Scientist: How does a nanobody grip a surface where acidic side chains crowd around leucines and a phenylalanine, with lysines close by? That is the problem posed by this site on an MmcQ/YjbR family DNA-binding protein from Lactococcus.

The target is MEKQELIDFCLSLGPTYVDYPFKKNDGSTDTTVVRHLKNKKIFALISERPKDKKDPLKEEVDLIIALKQKPELSEELRENFKAIEPAWHVNKTHWNDVYINSDMEDESIQKLISQSYELIRPKK

The starting nanobody is EVQLVESGGGLVQAGGSLGLSCSASGLTSDTLGLGWYRQAPGKQREFVARISRRGRTKYADTVKGRFTISRDNAKNTVYLQMNSLKPEDTAVYYCSSFDIGGNDYWGQGTLVTVSS

A model of the two together, with the target as the first chain:
């Protein structure tokens, strides 16, 4: 699954939009966030992480999506998949980084995205 | 459909050993891990052991050092070797699995009786 396909799937879940809140010193951003339209909360953060930090052109990158998980599932996912690591950016509990094109199938990743979307969706 | 079938239960003397097997079918790429729970009469079902897709194991404190969980991925089978058995280990042992969708799957259970 490529980056644009990943973004398109996130946007397909319902009233959502992309945002770029994490700017670097040069004004650029590596991170695309996807938010619920109604409450403006982030349910997915999409980024590319260099495989080699010394690569000045970033030609080799890992595609990563950070997602919220149910508490009972969060650690179990890390235990079961190499693709899943604790999220770097989040002071919030039960967020994981999911490496795209690792040991988790694209369809399974889409289920995790849908779960994050629903967990953060406002309830009445 | 995920189906889990336990075998190997029976009567064993305290201090003895017993091996349980769980044959799994219908597992998917969404399956997280396989494990064992047990339920003694009049008690709540309790966690015993679990093994992840990556081979990482977890044990209840009450069985650490006595029980060993393992799996044979080619046979889709998980094993529970139970050593140094105590009367307190008497229970129905259930094979269990769950998936990333939050679905739980259970076998019918196999009875283990540890006599003093």
């Amino acid at each position: 699954m490529e980056k644009q396909e990943l973004i398109d799937f996130c946007l397909s879940l319902g009233p959502t939009y992309v945002d770029y809140p994490f700017k670097k010193n040069d004004g650029s951003t590596d991170t695309t966030v996807v938010r619920h339209l109604k409450n403006k909360k982030i349910f997915a953060l999409i980024s590319e992480r260099p495989k080699d930090k010394k690569d000045p052109l970033k030609e080799e990158v890992d595609l990563i999506i950070a997602l919220k998980q149910k508490p009972e599932l969060s650690e179990e996912l890390r235990e079961n998949f190499k693709a899943i690591e604790p999220a770097w950016h989040v002071n919030k509990t039960h967020w994981n980084d999911v490496y795209i094109n690792s040991d988790m199938e694209d369809e399974s990743i889409q289920k995790l995205i849908s779960q994050s979307y629903e967990l953060i969706r406002p309830k009445k | 459909e995920v189906q889990l079938v336990e075998s190997g239960g029976g009567l064993v003397q305290a201090g003895g050993s017993l091996g349980l097997s769980c044959s799994a079918s219908g597992l998917t790429s969404d399956t997280l891990g396989l494990g064992w729970y047990r339920q003694a009469p009049g008690k709540q079902r309790e966690f015993v052991a679990r093994i992840s897709r990556r081979g990482r194991t977890k044990y209840a404190d009450t069985v650490k050092g006595r029980f060993t969980i393992s799996r044979d991925n080619a046979k889709n089978t998980v094993y529970l070797q139970m050593n140094s058995l105590k009367p307190e280990d008497t229970a129905v042992y259930y094979c269990s699995s769950f998936d990333i969708g939050g679905n739980d799957y259970w076998g019918q259970g196999t009875l283990v009786t540890v006599s003093s």

Colleague: It has to cover the greasy parts without stranding the charges. All structures and outcomes here are computed predictions, so real binding may differ. Numbering runs sequentially along each chain, without an antibody scheme.

At the start, the nanobody's CDR1 pairs D30 with target K111 and lays L32 against target N80 and F81. Its arginine-rich CDR2 follows the target from E75 to K82, while CDR3 sets F98 and I100 against target helices.

Scientist: Each trial mutates the best design so far. What does R53I do in CDR2?

Colleague: It ranks worse and is dropped. Isoleucine keeps the backbone hydrogen bond to target N80 but loses arginine's packing against N80 and F81, and binder S52 loses its hold on target E79 and N80. The long arginine probably helps seat the loop.

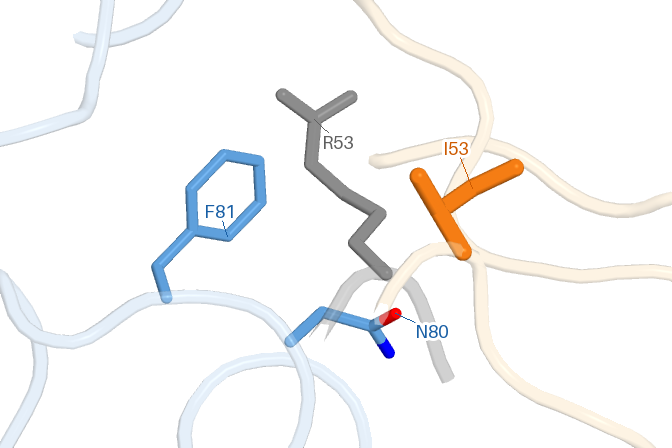
R53I beside target N80 and F81, with the old side chain gray, the new one orange and target residues blue. Here and below, any dashes link polar atoms that lie close in one sampled model; the text counts only contacts that most of the models share.

Scientist: What about G101N in CDR3?

Colleague: It is predicted to be tolerated, with no gain, so glycine stays. Glycine only grazes target Q115, and asparagine merely brushes Q115 and K111.

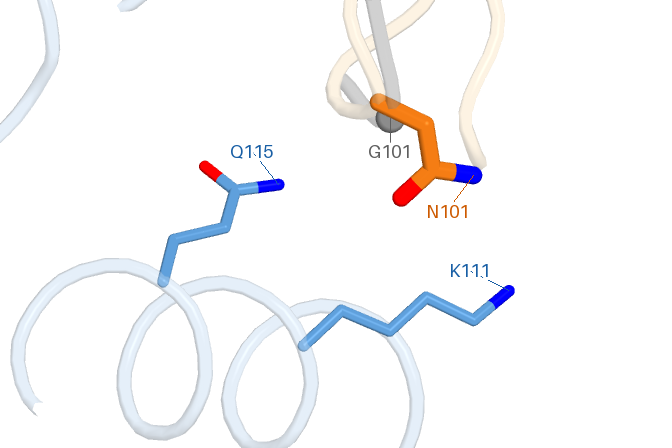
G101N with target K111 and Q115.

Scientist: And R54D/K58N, both in CDR2?

Colleague: That design is expected to be a weaker binder and is set aside. Binder R54 hydrogen-bonds to the target's R78 backbone and lies along N80, F81 and K82, whereas aspartate finds no lasting partner. K58N trades a salt bridge with target E75 for a hydrogen bond to E79. Losing positive charge beside an acidic helix plausibly hurts, though neither mutation is isolated.

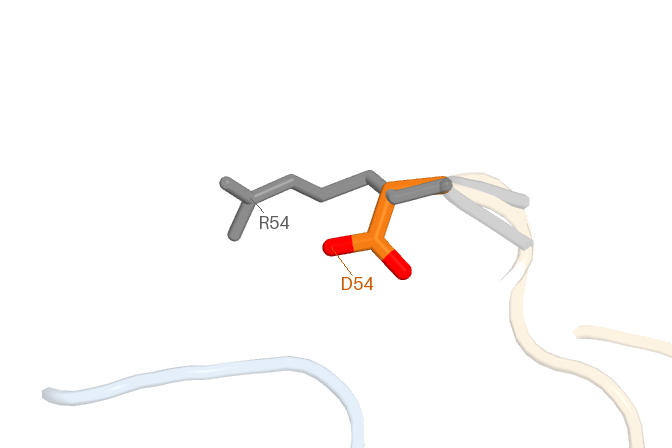
R54D, with the old binder overlaid on the new pose and no target residue near enough to draw.

Scientist: How does K58N/I100L fare?

Colleague: It is predicted to diminish binding, so the starting design stands. Binder position 58 again loses its salt bridge to target E75. In CDR3, I100 nestles against target S108, K111 and L112, while leucine keeps only the K111 packing and the backbone bond to Q115. Branching close to the backbone may fit this spot better, but either mutation could be responsible.

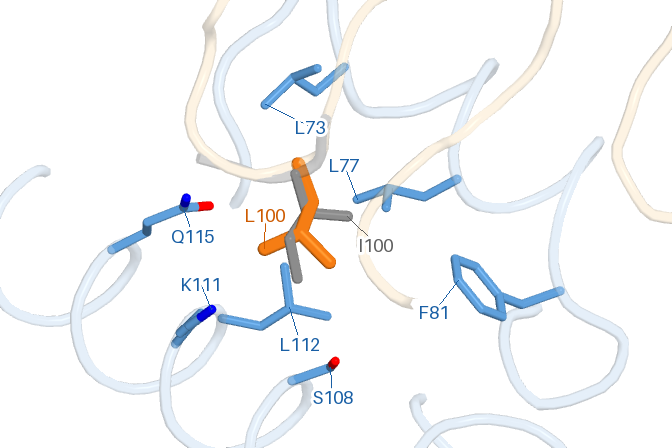
I100L among target L73, L77, F81, S108, K111, L112 and Q115.

Scientist: What happens with D30Q/S52F/R56F, across CDR1 and CDR2?

Colleague: It ranks far worse and is discarded. Beforehand, binder D30 bonds to target S108 and K111, binder S52 to the target's E79 backbone, and binder R56 just skims E79. The mutant cannot be placed reliably, so a lost salt bridge or crowding by the rings is only a guess at the cause.

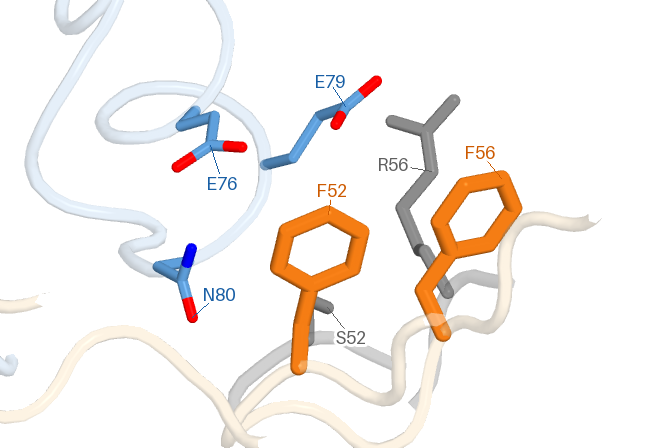
S52F and R56F with target E76, E79 and N80.

Scientist: And D30H/R50G, in the same loops?

Colleague: This pair is predicted to be severely damaging and is not kept. It removes the binder's salt-bridge partners for target K111 and E76. Those may be anchors, but the new binding geometry is too uncertain to show what happens without them.

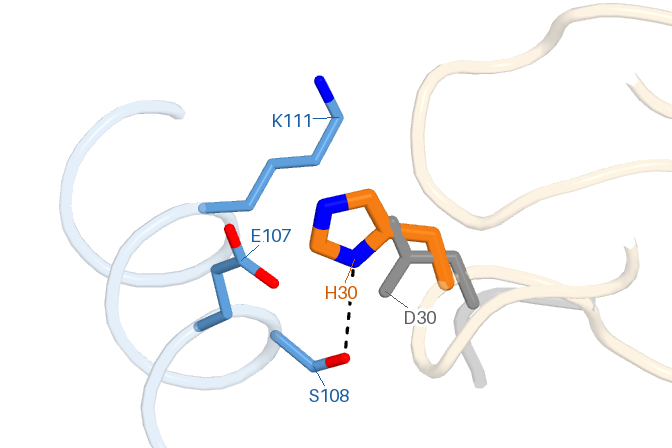
D30H near target E107, S108 and K111.

Scientist: What does F98L do in CDR3?

Colleague: It ranks better and becomes the best design so far. Phenylalanine rests against target L73 and E76, while leucine touches only L73, and the backbone of binder G101 gains a hydrogen bond to target K70. A slimmer side chain may let the loop settle while preserving a hydrophobic contact.

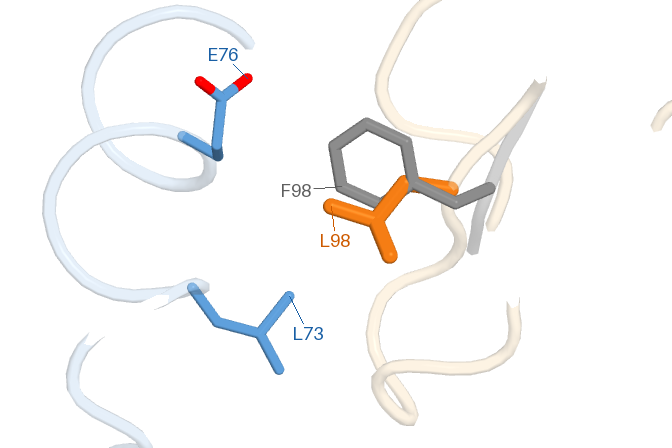
F98L with target L73 and E76.

Scientist: With binder L98 in place, what about I100V?

Colleague: The ranking is about the same, so isoleucine stays. Valine gives up target L77 and K111, picks up F81, and retains S108, L112 and the backbone bond to Q115. Either beta-branched side chain seems to suit this patch.

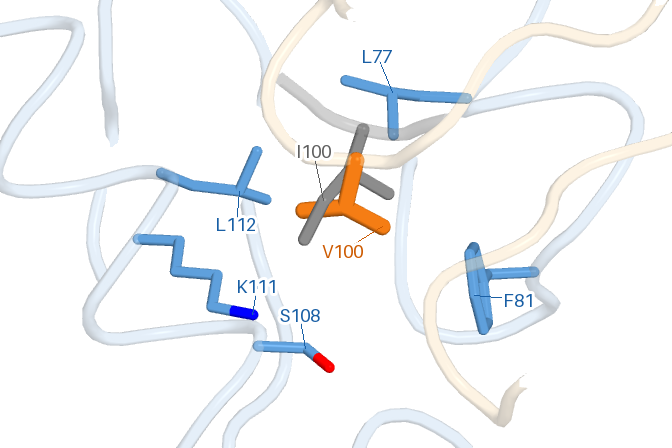
I100V among target L77, F81, S108, K111 and L112.

Scientist: Back in CDR2, how does S52T/R54S do?

Colleague: A much weaker binder is expected, and the pair is dropped. Threonine still touches target N80 but lacks serine's hydrogen bond to the E79 backbone. Serine at binder position 54 loses arginine's spread over target N80, F81 and K82, and binder R53 stops packing against N80. Either mutation could be loosening the loop.

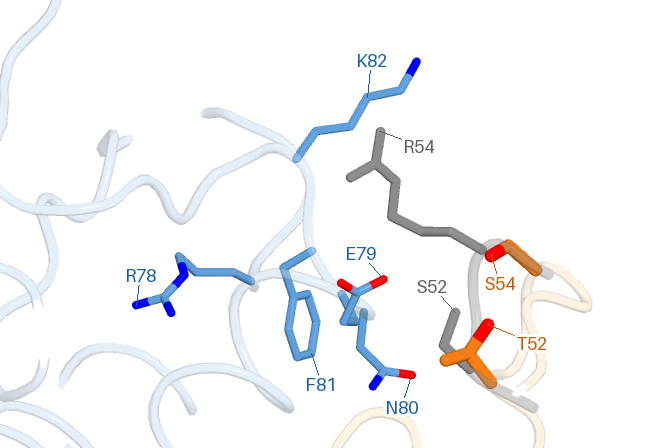
S52T and R54S with target R78, E79, N80, F81 and K82.

Scientist: What about L32H/G102Y, in CDR1 and CDR3?

Colleague: It ranks far worse, and neither mutation is kept. Binder L32 covers target N80 and F81, while binder G102 sits at the edge of target L73. Histidine may be too polar or tyrosine too bulky, but no dependable arrangement of the complex emerges to settle that.

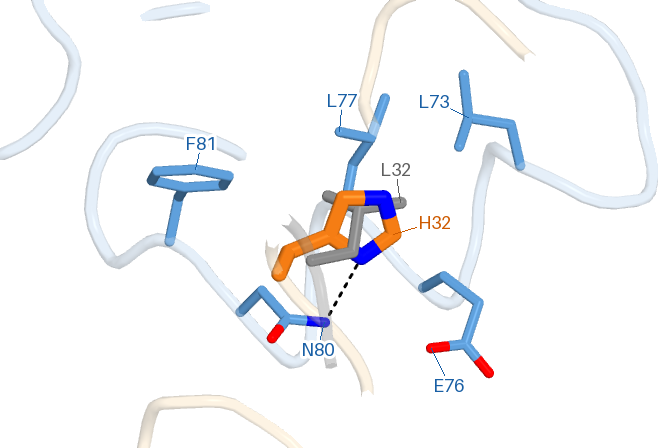
L32H with target L73, E76, L77, N80 and F81.

Scientist: And G102A alone?

Colleague: Predicted binding is essentially unchanged, so it is not adopted. The added methyl group meets target L73 and binder L98 reaches target E76, but binder G101 loses its bond to target K70. These shifts may cancel.

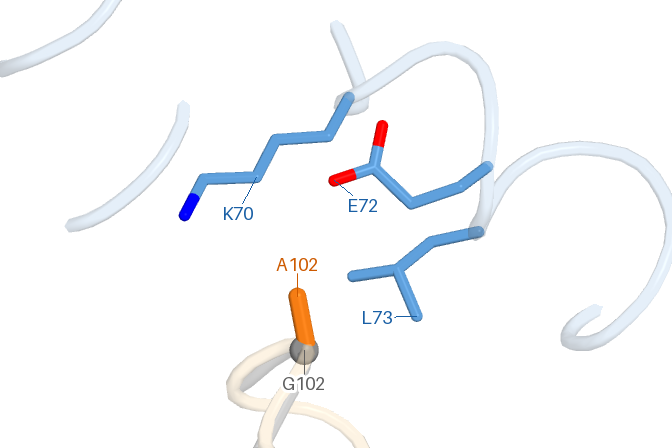
G102A beside target K70, E72 and L73.

Scientist: What comes of I100V/G101N?

Colleague: It ranks about level, leaving the F98L design in place. Valine packs against target L77, F81 and K111, letting go of S108 and L112. Asparagine keeps the backbone bond to target K70 and adds a hydrogen bond to Q115. Such a bond may earn little when it replaces bonds to water.

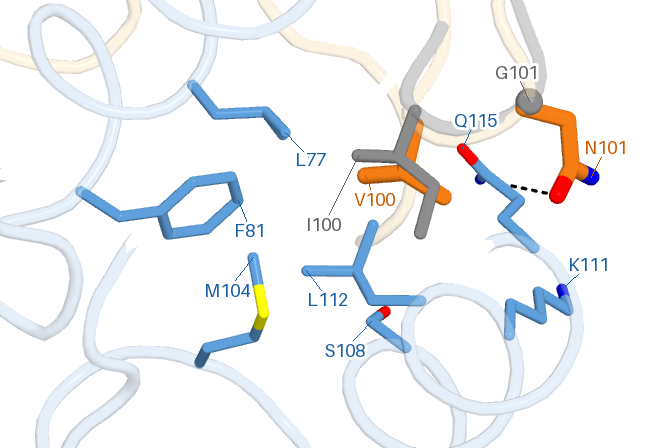
I100V and G101N with target L77, F81, M104, S108, K111, L112 and Q115.

Scientist: How about R56I in CDR2?

Colleague: It is predicted to be tolerated, without enough change to be kept. Arginine hardly reaches target E79, whereas isoleucine lies against it. Binder R50 switches its salt bridge from target E76 to E79, and binder R54 gains a bond to the target's R78 backbone, but the bond to target K70 goes. The charge at binder position 56 appears dispensable.

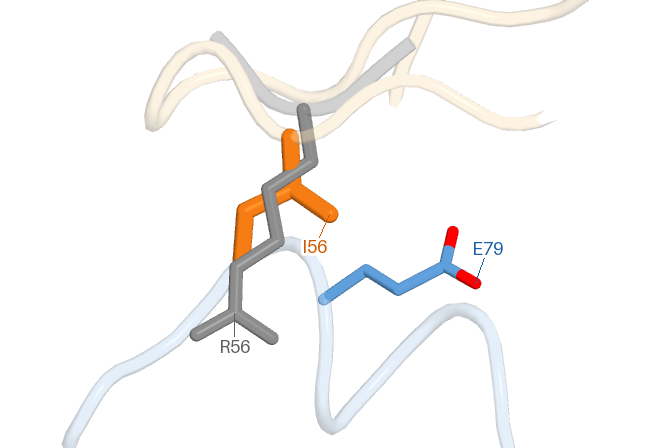
R56I with target E79.

Scientist: And R54G/K58N/L98F, across CDR2 and CDR3?

Colleague: It is predicted to diminish binding sharply, so the F98L design remains. Glycine has no side chain to replace arginine's cover of target N80, F81 and K82. Asparagine hydrogen-bonds to target E79, where binder K58 has no lasting partner in this background, and the restored phenylalanine meets target E72 instead of L73. CDR1 also loses hydrogen bonds to target E105 and S108. Every design lacking binder R54 ranks worse, which suggests it matters, though it never changes alone.

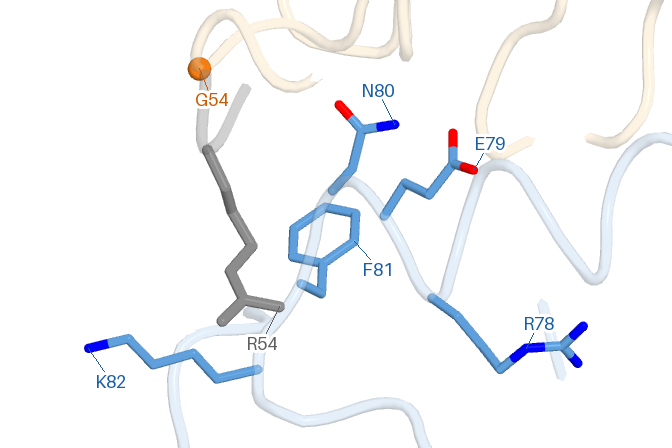
R54G with target R78, E79, N80, F81 and K82.

Scientist: What does L32M/R56I/G102A do?

Colleague: The combination is predicted to boost binding, and all three mutations carry forward. Methionine keeps leucine's contacts with target N80 and F81 and extends to E76 and L77. Binder I56 meets target E79, and binder A102 meets target L73, which their predecessors only graze. Since R56I and G102A are each neutral alone, methionine's flexible reach is a plausible explanation, but L32M is not tested alone and the three may cooperate.

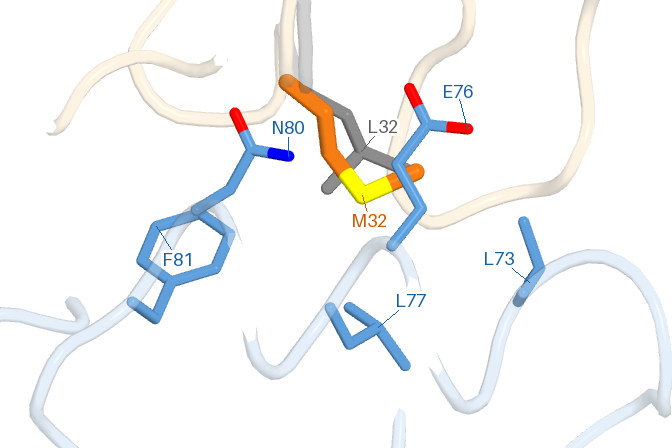
L32M with target L73, E76, L77, N80 and F81.

Scientist: How does L98K/G101N fare in CDR3?

Colleague: It is predicted to be advantageous and becomes the best design so far. Lysine rests against target L73 as leucine does, probably through its hydrocarbon stem. Its charge may suit the acidic helix, although it forms no salt bridge here. Asparagine hydrogen-bonds to target Q115, which glycine only skims, and binder S29 gains packing against target E105. G101N is neutral in earlier backgrounds, but neither mutation is isolated in this one.

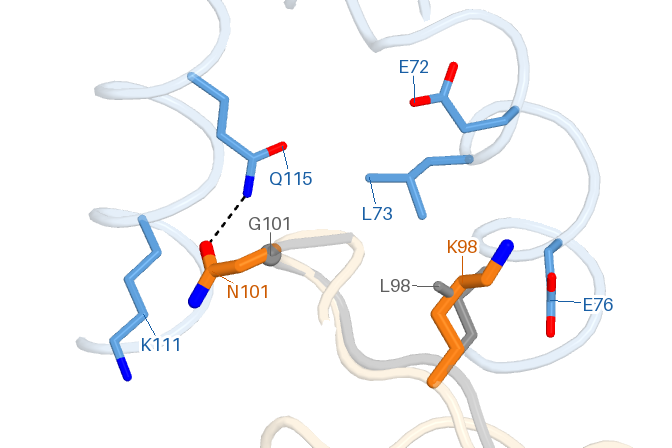
L98K and G101N with target E72, L73, E76, K111 and Q115.

Scientist: What about M32V in CDR1?

Colleague: It ranks worse, so methionine stays. Methionine spans target E76, L77 and N80, while valine packs only against L77 and makes a backbone bond to N80. Its CDR1 neighbors lose contacts with target N80, E105 and K111. New salt bridges from binder R50 and K98 to target E75 and E76 apparently do not compensate, suggesting that valine is too short here.

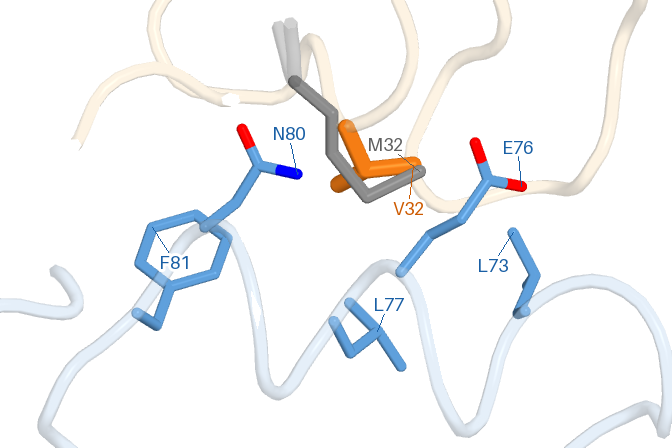
M32V with target L73, E76, L77, N80 and F81.

Scientist: Which design is best overall?

Colleague: It carries L32M/R56I/F98K/G101N/G102A relative to the start. It ranks far better than the starting nanobody, and its interface is predicted with confidence.

Its sequence is EVQLVESGGGLVQAGGSLGLSCSASGLTSDTMGLGWYRQAPGKQREFVARISRRGITKYADTVKGRFTISRDNAKNTVYLQMNSLKPEDTAVYYCSSKDINANDYWGQGTLVTVSS

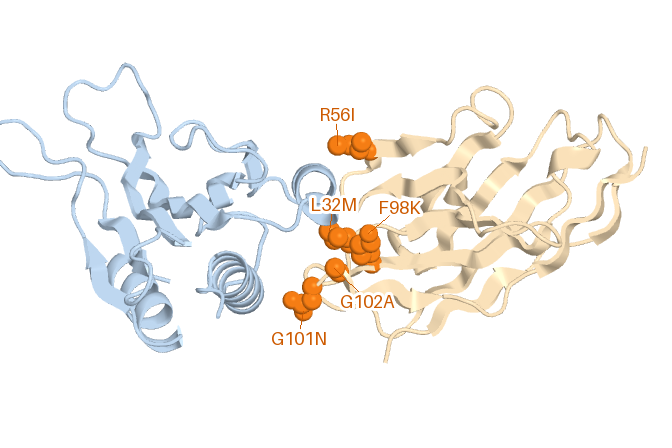
The whole final complex, with the target pale blue, the binder pale orange and the side chains that differ from the start as orange spheres.

Scientist: So what does this target want from a binder?

Colleague: The predictions favor hydrophobic cover around target L77 and F81, with a long, flexible methionine at binder position 32 and a beta-branched isoleucine or valine at 100. Against target L73, they prefer leucine or lysine to phenylalanine at binder position 98, and accept a small residue at 102.

Around that center, they favor matching charges: binder D30 for target K111, and binder R50 and K58 for the glutamates of the acidic helix. A small hydrogen-bonding S52 and the long arginines R53 and R54 let the binder hold the target from R78 to K82. Binder positions 56 and 101 are more forgiving.

They disfavor isoleucine at binder position 53 and valine at 32. They also argue against removing the charges at binder positions 30, 50, 54 and 58, or putting rings at 32, 52 and 102, though that evidence comes only from combined mutations.